# Mutating a nanobody against a Branchiostoma fatty acid-binding protein

The target is the liver-like fatty acid-binding protein of Branchiostoma.

Target sequence: MAANSYTGTWTLDSSDNFDEFMKAIGVGEEMRKIGNAAKPTFEILQDSDRFTWTTVTEVGEHTNSFTIDKQVEEIVMDGTKKMTTYTWNGPKLEAVYDYQGQPVVISREVQGDVMTAVLTVGDVICTRQYKRQN

Starting nanobody, numbered sequentially along the chain: EVQLAESGGGLVEPGGSLRLSCAASGRSVSSGADGWGRQAPGKQRELVATILSEDNIIYVDSVKGRFTISRDNAKNTVYLQMNSLKPEDTAVYYCNALKLRSQFYPIESWGQGTQVTVSS

Predicted starting complex, target first:
Amino acid sequence: MAANSYTGTWTLDSSDNFDEFMKAIGVGEEMRKIGNAAKPTFEILQDSDRFTWTTVTEVGEHTNSFTIDKQVEEIVMDGTKKMTTYTWNGPKLEAVYDYQGQPVVISREVQGDVMTAVLTVGDVICTRQYKRQN
Amino acid sequence: EVQLAESGGGLVEPGGSLRLSCAASGRSVSSGADGWGRQAPGKQRELVATILSEDNIIYVDSVKGRFTISRDNAKNTVYLQMNSLKPEDTAVYYCNALKLRSQFYPIESWGQGTQVTVSS
């Protein structure tokens, strides 16, 4: 894979089934409406296995940092704190945490100027695509 | 922390109108997302309207076309114009302010609420 391929500014281009994914992980209707309407931008700095990831939305911005294979505490979509581990699965960057005994997996892959995120829990699959900004 | 104060509630007949106001202190209303929620007796609080940006406003389906959210940044005030009111709109109405706490989850601050009662 290309070195530091995640570095850049990325804007949400498309989203499929995000409402059902959020519902499946216990996100209430009010927050789902906000989540579905939000248009996030990611400002990512990758330095090998270390990431600094800033999310920018109309609600505000938030920066988190992680290192591959090291657990990090994150606030996940339902507002609870979870221990999340980011790993490489081939070219894919995968984050995994537990929701009621089921894995929630967020798998991201960069191909050129497109980042594809696949979010899964149980049988529910959500796909979101981001485009790199110049 | 932002402090929110609602006003403008009251008793109104079906088909009537009310305008709710929410005064904010501790931050400008232009510095984040602001909105209105409501809670009817025995029900969970639900979203009514949220301004994410001037071009990105959310309404719950049951109020679309009847309610309009707006804000006056000079007065640090958010408004909810409620037209064509129905008995099912009866609830305590709360304004809120949002800020991003994680990649996905905003945190809400809520006011104390103002009662709206729609009855014939």
């Amino acid at each position: 894979m290309a070195a530091n391929s995640y570095t850049g500014t990325w804007t949400l281009d498309s989203s499929d089934n995000f409402d059902e994914f959020m519902k499946a992980i216990g996100v209430g209707e009010e927050m789902r409406k906000i989540g579905n309407a939000a248009k996030p931008t990611f400002e990512i700095l990758q330095d090998s296995d270390r990431f600094t990831w800033t999310t920018v939305t109309e609600v505000g911005e938030h920066t988190n940092s992680f290192t591959i294979d090291k657990q990090v505490e994150e606030i996940v979509m339902d507002g609870t704190k979870k221990m999340t581990t980011y790993t490489w699965n081939g070219p894919k960057l995968e984050a995994v945490y537990d929701y009621q005994g089921q894995p929630v997996v967020i798998s991201r892959e960069v191909q050129g100027d497109v980042m594809t995120a696949v979010l899964t829990v149980g049988d529910v699959i959500c796909t979101r695509q981001y485009k790199r900004q110049n | 922390e932002v402090q929110l104060a609602e006003s403008g509630g009251g008793l109104v007949e079906p088909g009537g109108s009310l305008r709710l106001s929410c005064a904010a202190s501790g931050r400008s209303v232009s510095s984040g997302a602001d909105g209105w929620g409501r809670q009817a007796p025995g029900k969970q609080r639900e979203l009514v309207a949220t301004i994410l940006s001037e071009d990105n406003i959310i309404y719950v389906d049951s109020v679309k076309g009847r309610f309009t959210i707006s804000r006056d940044n000079a007065k640090n005030t958010v408004y909810l114009q409620m037209n064509s009111l129905k008995p099912e709109d009866t609830a305590v109405y709360y304004c809120n302010a949002l800020k991003l706490r994680s990649q996905f989850y905003p945190i809400e601050s809520w006011g104390q609420g103002t009662q709206v009662t729609v009855s014939s």

All structures and changes in binding described here are computational predictions, and none has been checked by measurement.

## 1. G32L/L52I/L100G

G32L/L52I/L100G is predicted to bind far worse than the starting nanobody, which remains the parent sequence. In the parent, binder L52 in CDR2 rests on target A37 and E58, and binder L100 in CDR3 lies along target G60, E61 and H62. Glycine removes the latter side chain, while leucine at CDR1 position 32 may crowd target E58 and V59. The variant cannot be placed reliably, so these explanations are tentative.

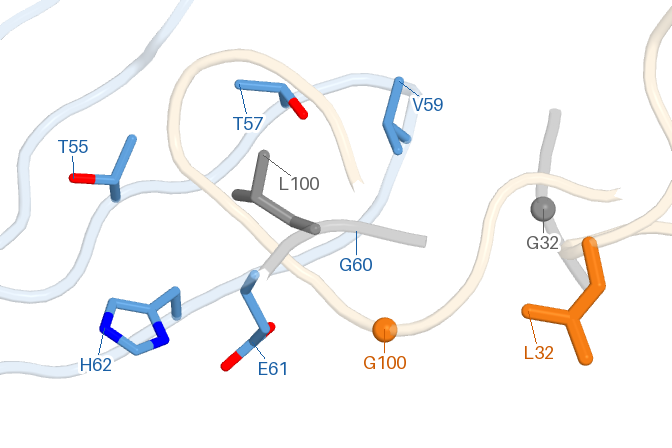
L100G and G32L laid onto the parent pose near target V59, G60 and H62, with old side chains gray, new ones orange and target residues blue. Each close-up shows one of several predicted models, with close polar atoms joined by dashes; the text counts only contacts that most of the models share.

## 2. A33V/L52D/L100I

A33V/L52D/L100I also gives far worse predicted binding, with no dependable pose. Aspartate at binder position 52 may repel target E58. The branched valine and isoleucine may also fit poorly where binder A33 and L100 meet the target stretch from V59 to H62.

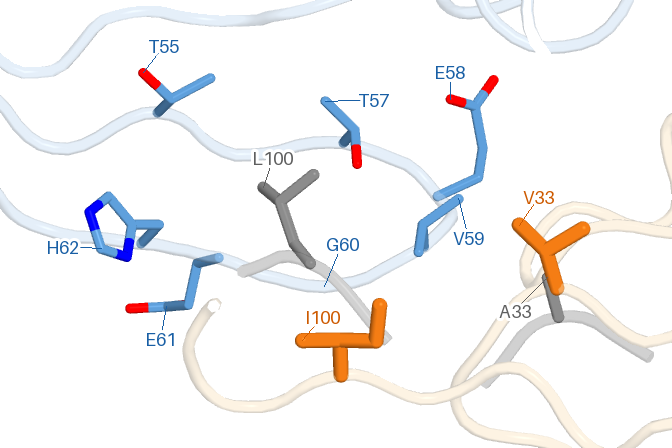
L100I and A33V laid onto the parent pose beside target E58 through H62.

## 3. L52I/Q103E/F104I

L52I/Q103E/F104I is predicted to bind about as well as the parent sequence and is not kept. Binder position 103 trades a hydrogen bond to target R108 for a salt bridge with R128 and a hydrogen bond to Y130. Both isoleucines find hydrophobic partners: target I34 and A37 for position 52, and M22, V27 and M77 for 104. However, the pose shifts, and binder N56 and S102 lose hydrogen bonds to target E58 and I75. Gains and losses plausibly cancel.

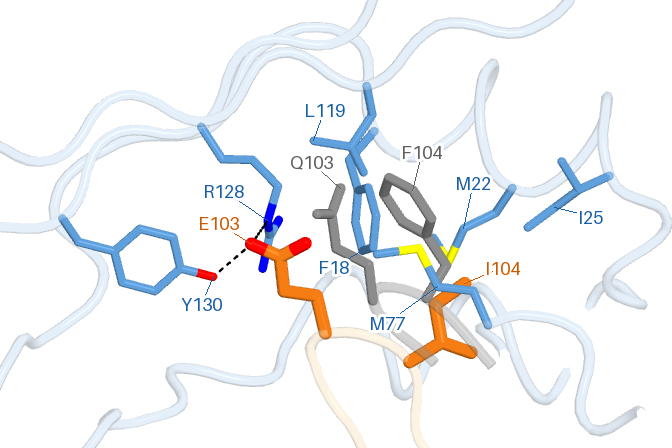
Q103E and F104I near target M22, M77, R128 and Y130, with the parent laid onto the new pose.

## 4. K99R/L100P/Q103R

Predicted binding is worse with K99R/L100P/Q103R, and the new contacts are uncertain. In the parent sequence, binder Q103 touches target F42 and T55 and hydrogen-bonds to target R108, which could repel an arginine. Proline at binder position 100 might also distort CDR3.

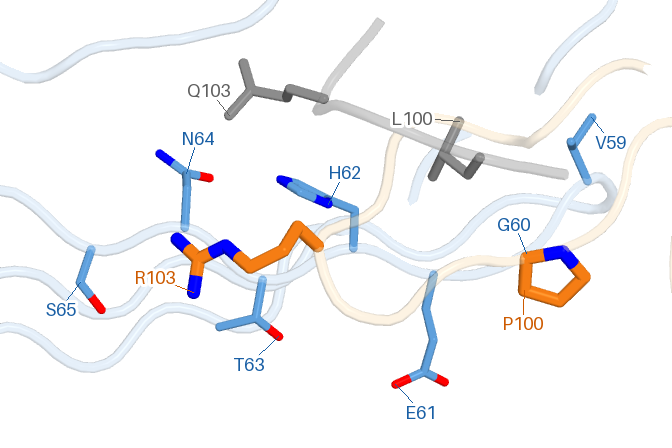
Q103R and L100P laid onto the parent pose along target V59 through S65.

## 5. L52F/S102W/Y105M

The L52F/S102W/Y105M variant is predicted to bind far worse and has no clear placement. Parent Y105 covers target M31, M77, D78 and G79, a surface that may suit a flat ring better than flexible methionine. Tryptophan adds considerable bulk where binder S102 hydrogen-bonds to the backbone of target I75.

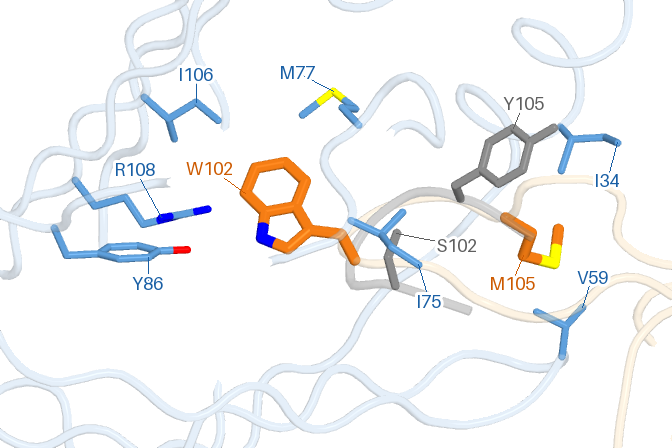
S102W and Y105M with target I34, I75, M77 and Y86.

## 6. L52F/L100S/Y105N

With L52F/L100S/Y105N, binding is again expected to be far worse. Smaller, polar residues replace binder L100 and Y105, probably giving up packing against two separate target patches. No trustworthy pose is available to confirm this.

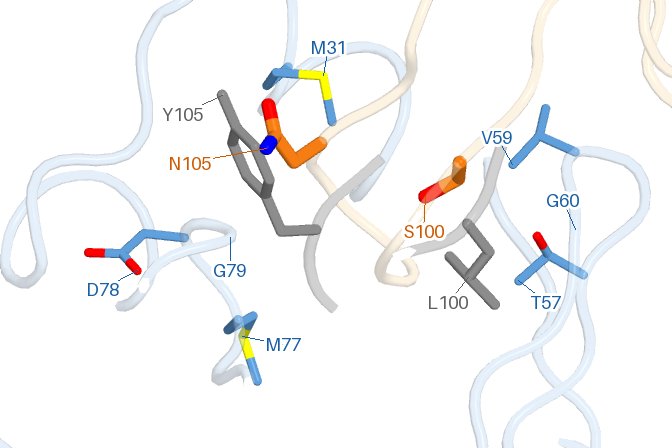
L100S and Y105N with target M31, G60, M77 and G79.

## 7. L52K/Y105S/P106V

L52K/Y105S/P106V is predicted to bind far worse. Parent Y105 and P106 both touch target M31, so the mutations remove an aromatic surface and a backbone constraint from one patch. Binder K52 could in principle pair with target E58, but the modelled complex is too uncertain to tell.

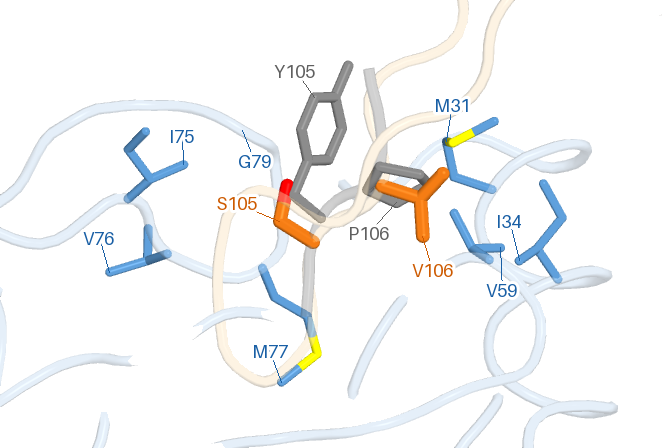
Y105S and P106V with target M31, I34 and M77.

## 8. L98V/L100Y/S102G

The prediction for L98V/L100Y/S102G is worse binding, without a settled pose. Valine may fall short of target I34 and V59, which parent L98 reaches. Tyrosine may not fit the space of binder L100, and glycine removes the hydroxyl of binder S102.

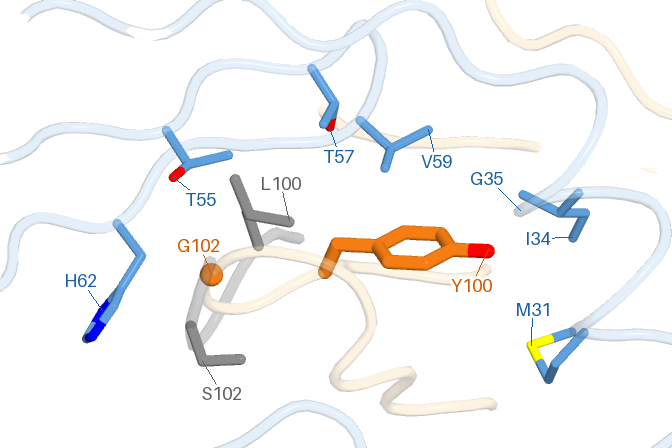
L100Y and S102G with target T55, T57, V59 and H62.

## 9. L52Y/R101G/S102T

L52Y/R101G/S102T makes predicted binding far worse. Glycine removes the binder R101 side chain that leans on target I75, and tyrosine may be too large beside target A37 and E58. Both ideas rest on the parent structure, since the variant's position is unresolved.

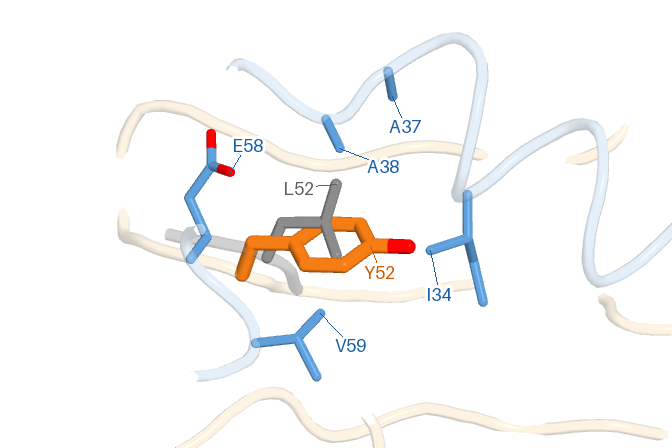
L52Y laid onto the parent pose near target I34, A37 and E58.

## 10. S53G/I58T/E108S

S53G/I58T/E108S is predicted to bind worse and yields no reliable complex. Removing binder E108 should relieve repulsion from target E30. That benefit may be outweighed by poorer packing, since binder I58 lies against target helix residues K33, I34 and A37, and binder S53 against target E58.

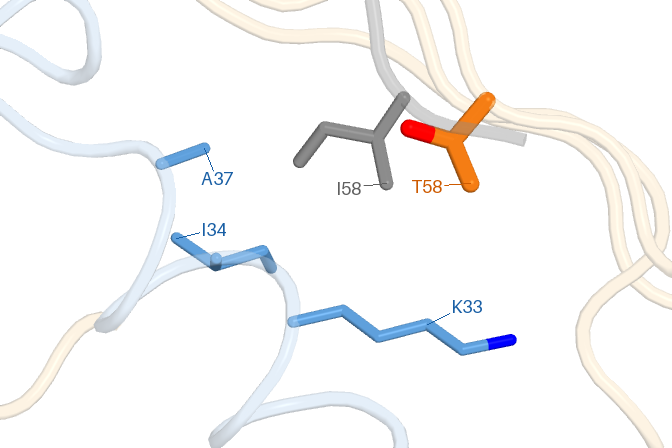
I58T beside target K33, I34 and A37.

## 11. E54N/S102G/Q103P

E54N/S102G/Q103P is predicted to bind better and becomes the parent sequence. Binder E54 has no stable contact, whereas N54 hydrogen-bonds to target E58, and binder S53 now bonds to that residue's backbone. Removing a negative charge may let CDR2 settle against this acidic loop, although binder N56 loses its bond to it.

In CDR3, G102 gives up the hydrogen bond to target I75, P103 rests on target H62, and R101 gains a bond to the backbone of target G79. Glycine and proline may reshape the loop, but no single mutation can be credited.

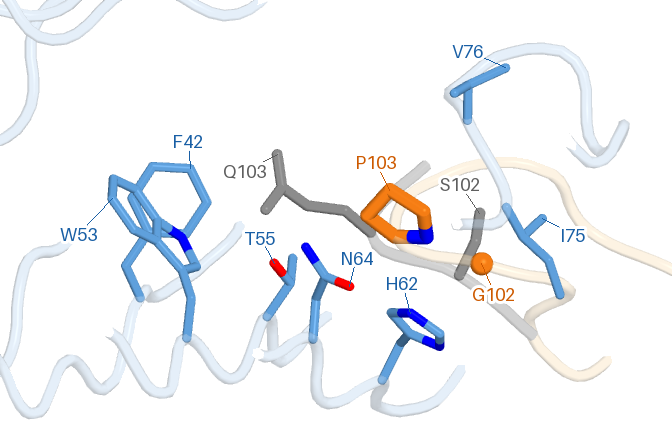
Q103P and S102G near target F42, T55, H62 and I75.

## 12. N54Y/Y59E/R101L

Against the new parent sequence, N54Y/Y59E/R101L is predicted to bind worse. Binder Y54 and E59 make no lasting contact, and the hydrogen bonds from positions 53 and 54 to target E58 disappear. Binder L101 still touches target I75 and gains a backbone bond to H62, but loses the bond to G79. Contacts gained elsewhere apparently do not compensate.

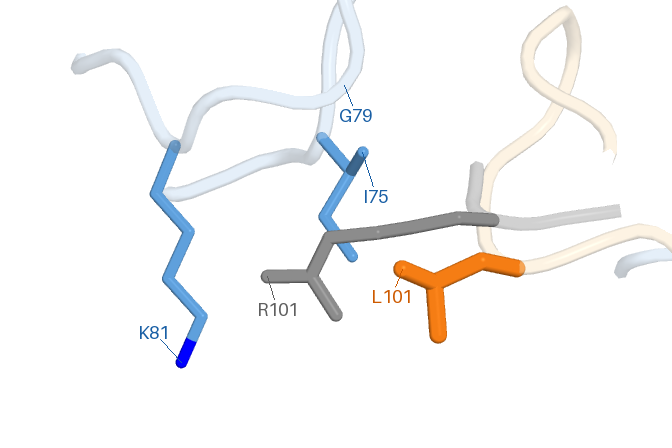
R101L near target I75, G79 and K81.

## 13. F104Y/I107D/E108P

F104Y/I107D/E108P is predicted to bind far better and is carried forward as the parent sequence. Binder F104 contacts target F18, M22, V27, G35 and M77, while Y104 sits against P40, T55 and M77, a setting that may suit a more polar ring. Binder P108 packs against target M31, which the glutamate only grazes, and may stiffen CDR3. Binder D107 has no steady partner.

Framework D61 gains a salt bridge with target K33, although binder D61 and E46 now approach the like charges of target E29 and E30. The share of each mutation in the gain is unknown.

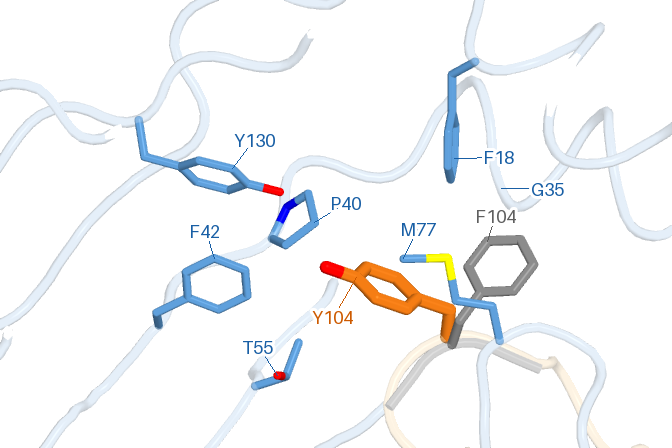
F104Y among target F18, P40, T55 and M77.

## 14. L98T/Y105R/P108A

Far worse binding is predicted for L98T/Y105R/P108A, which has no credible pose. Parent L98 makes only slight contact, but Y105 and P108 both press on target M31. Replacing them with a charged arginine and a small alanine plausibly disrupts that packing, even with acidic target D78 nearby.

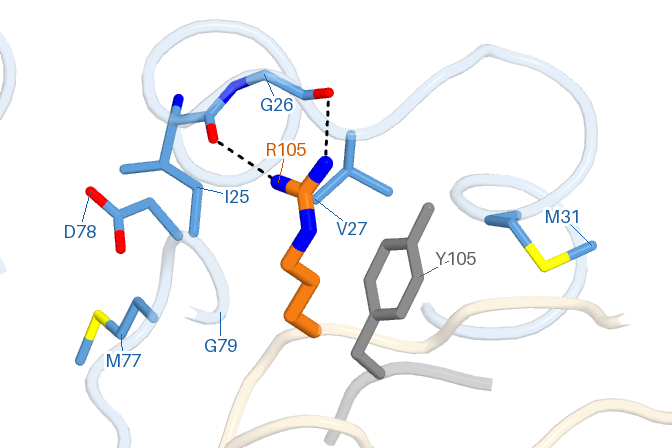
Y105R with target M31, M77, D78 and G79.

## 15. G102S/P103E/Y104I

G102S/P103E/Y104I is predicted to bind worse. Binder E103 forms a salt bridge with target R108 and a hydrogen bond to Y130, and binder S102 bonds to the backbone of target V76. Yet position 103 leaves target T55 and H62, and position 104 trades target P40 and T55 for F18 and M22. The contacts alone do not explain the decline, which may reflect a less favorable loop shape or the cost of burying a charge.

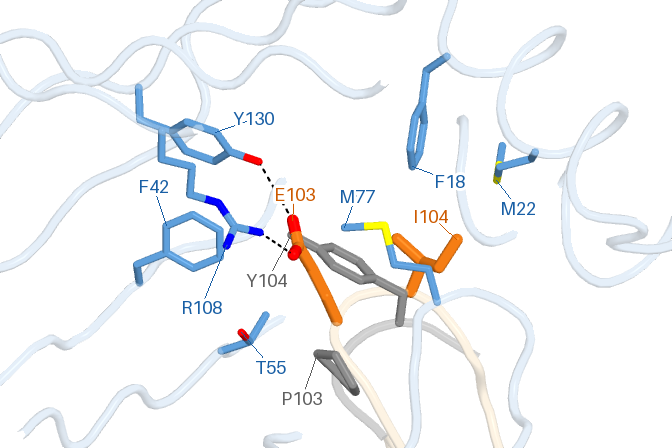
P103E and Y104I among target F18, F42, M77, R108 and Y130.

## The resulting design

Variant 13 is the best overall. It carries E54N/S102G/Q103P/F104Y/I107D/E108P and is predicted to bind far better than the starting nanobody.

Final sequence: EVQLAESGGGLVEPGGSLRLSCAASGRSVSSGADGWGRQAPGKQRELVATILSNDNIIYVDSVKGRFTISRDNAKNTVYLQMNSLKPEDTAVYYCNALKLRGPYYPDPSWGQGTQVTVSS

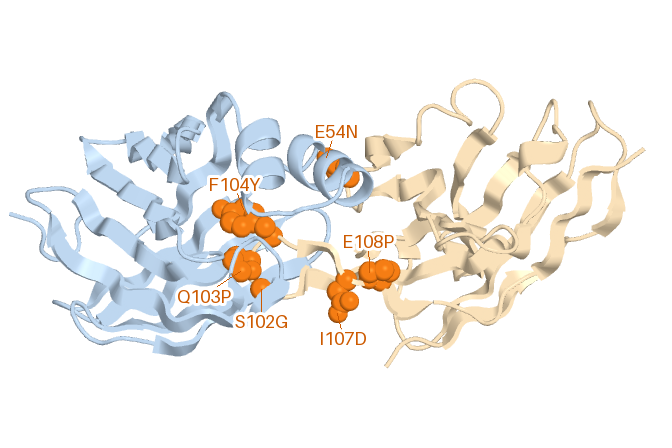
The final complex, with the target pale blue, the binder pale orange and side chains that differ from the start as orange spheres.

## What the target wants

Because every variant combines mutations, preferences at single positions are inferences. In CDR3, the predictions favor leucine at 100 along target V59 to E61, arginine at 101 against target I75 and G79, and glycine and proline at 102 and 103. They favor tyrosine at 104 against target P40, T55 and M77, with binder Y105, P106 and P108 gathered around target M31.

In CDR2, they favor aliphatic residues at 52 and 58, the latter against the target helix, and small, neutral polar residues at 53 and 54 beside target E58.

They disfavor combinations that replace binder L100 or Y105, or that put an aromatic or charged residue at 52. Neither variant with a salt bridge from binder position 103 improves predicted binding, suggesting that packing and loop shape matter more there than an added charge pair.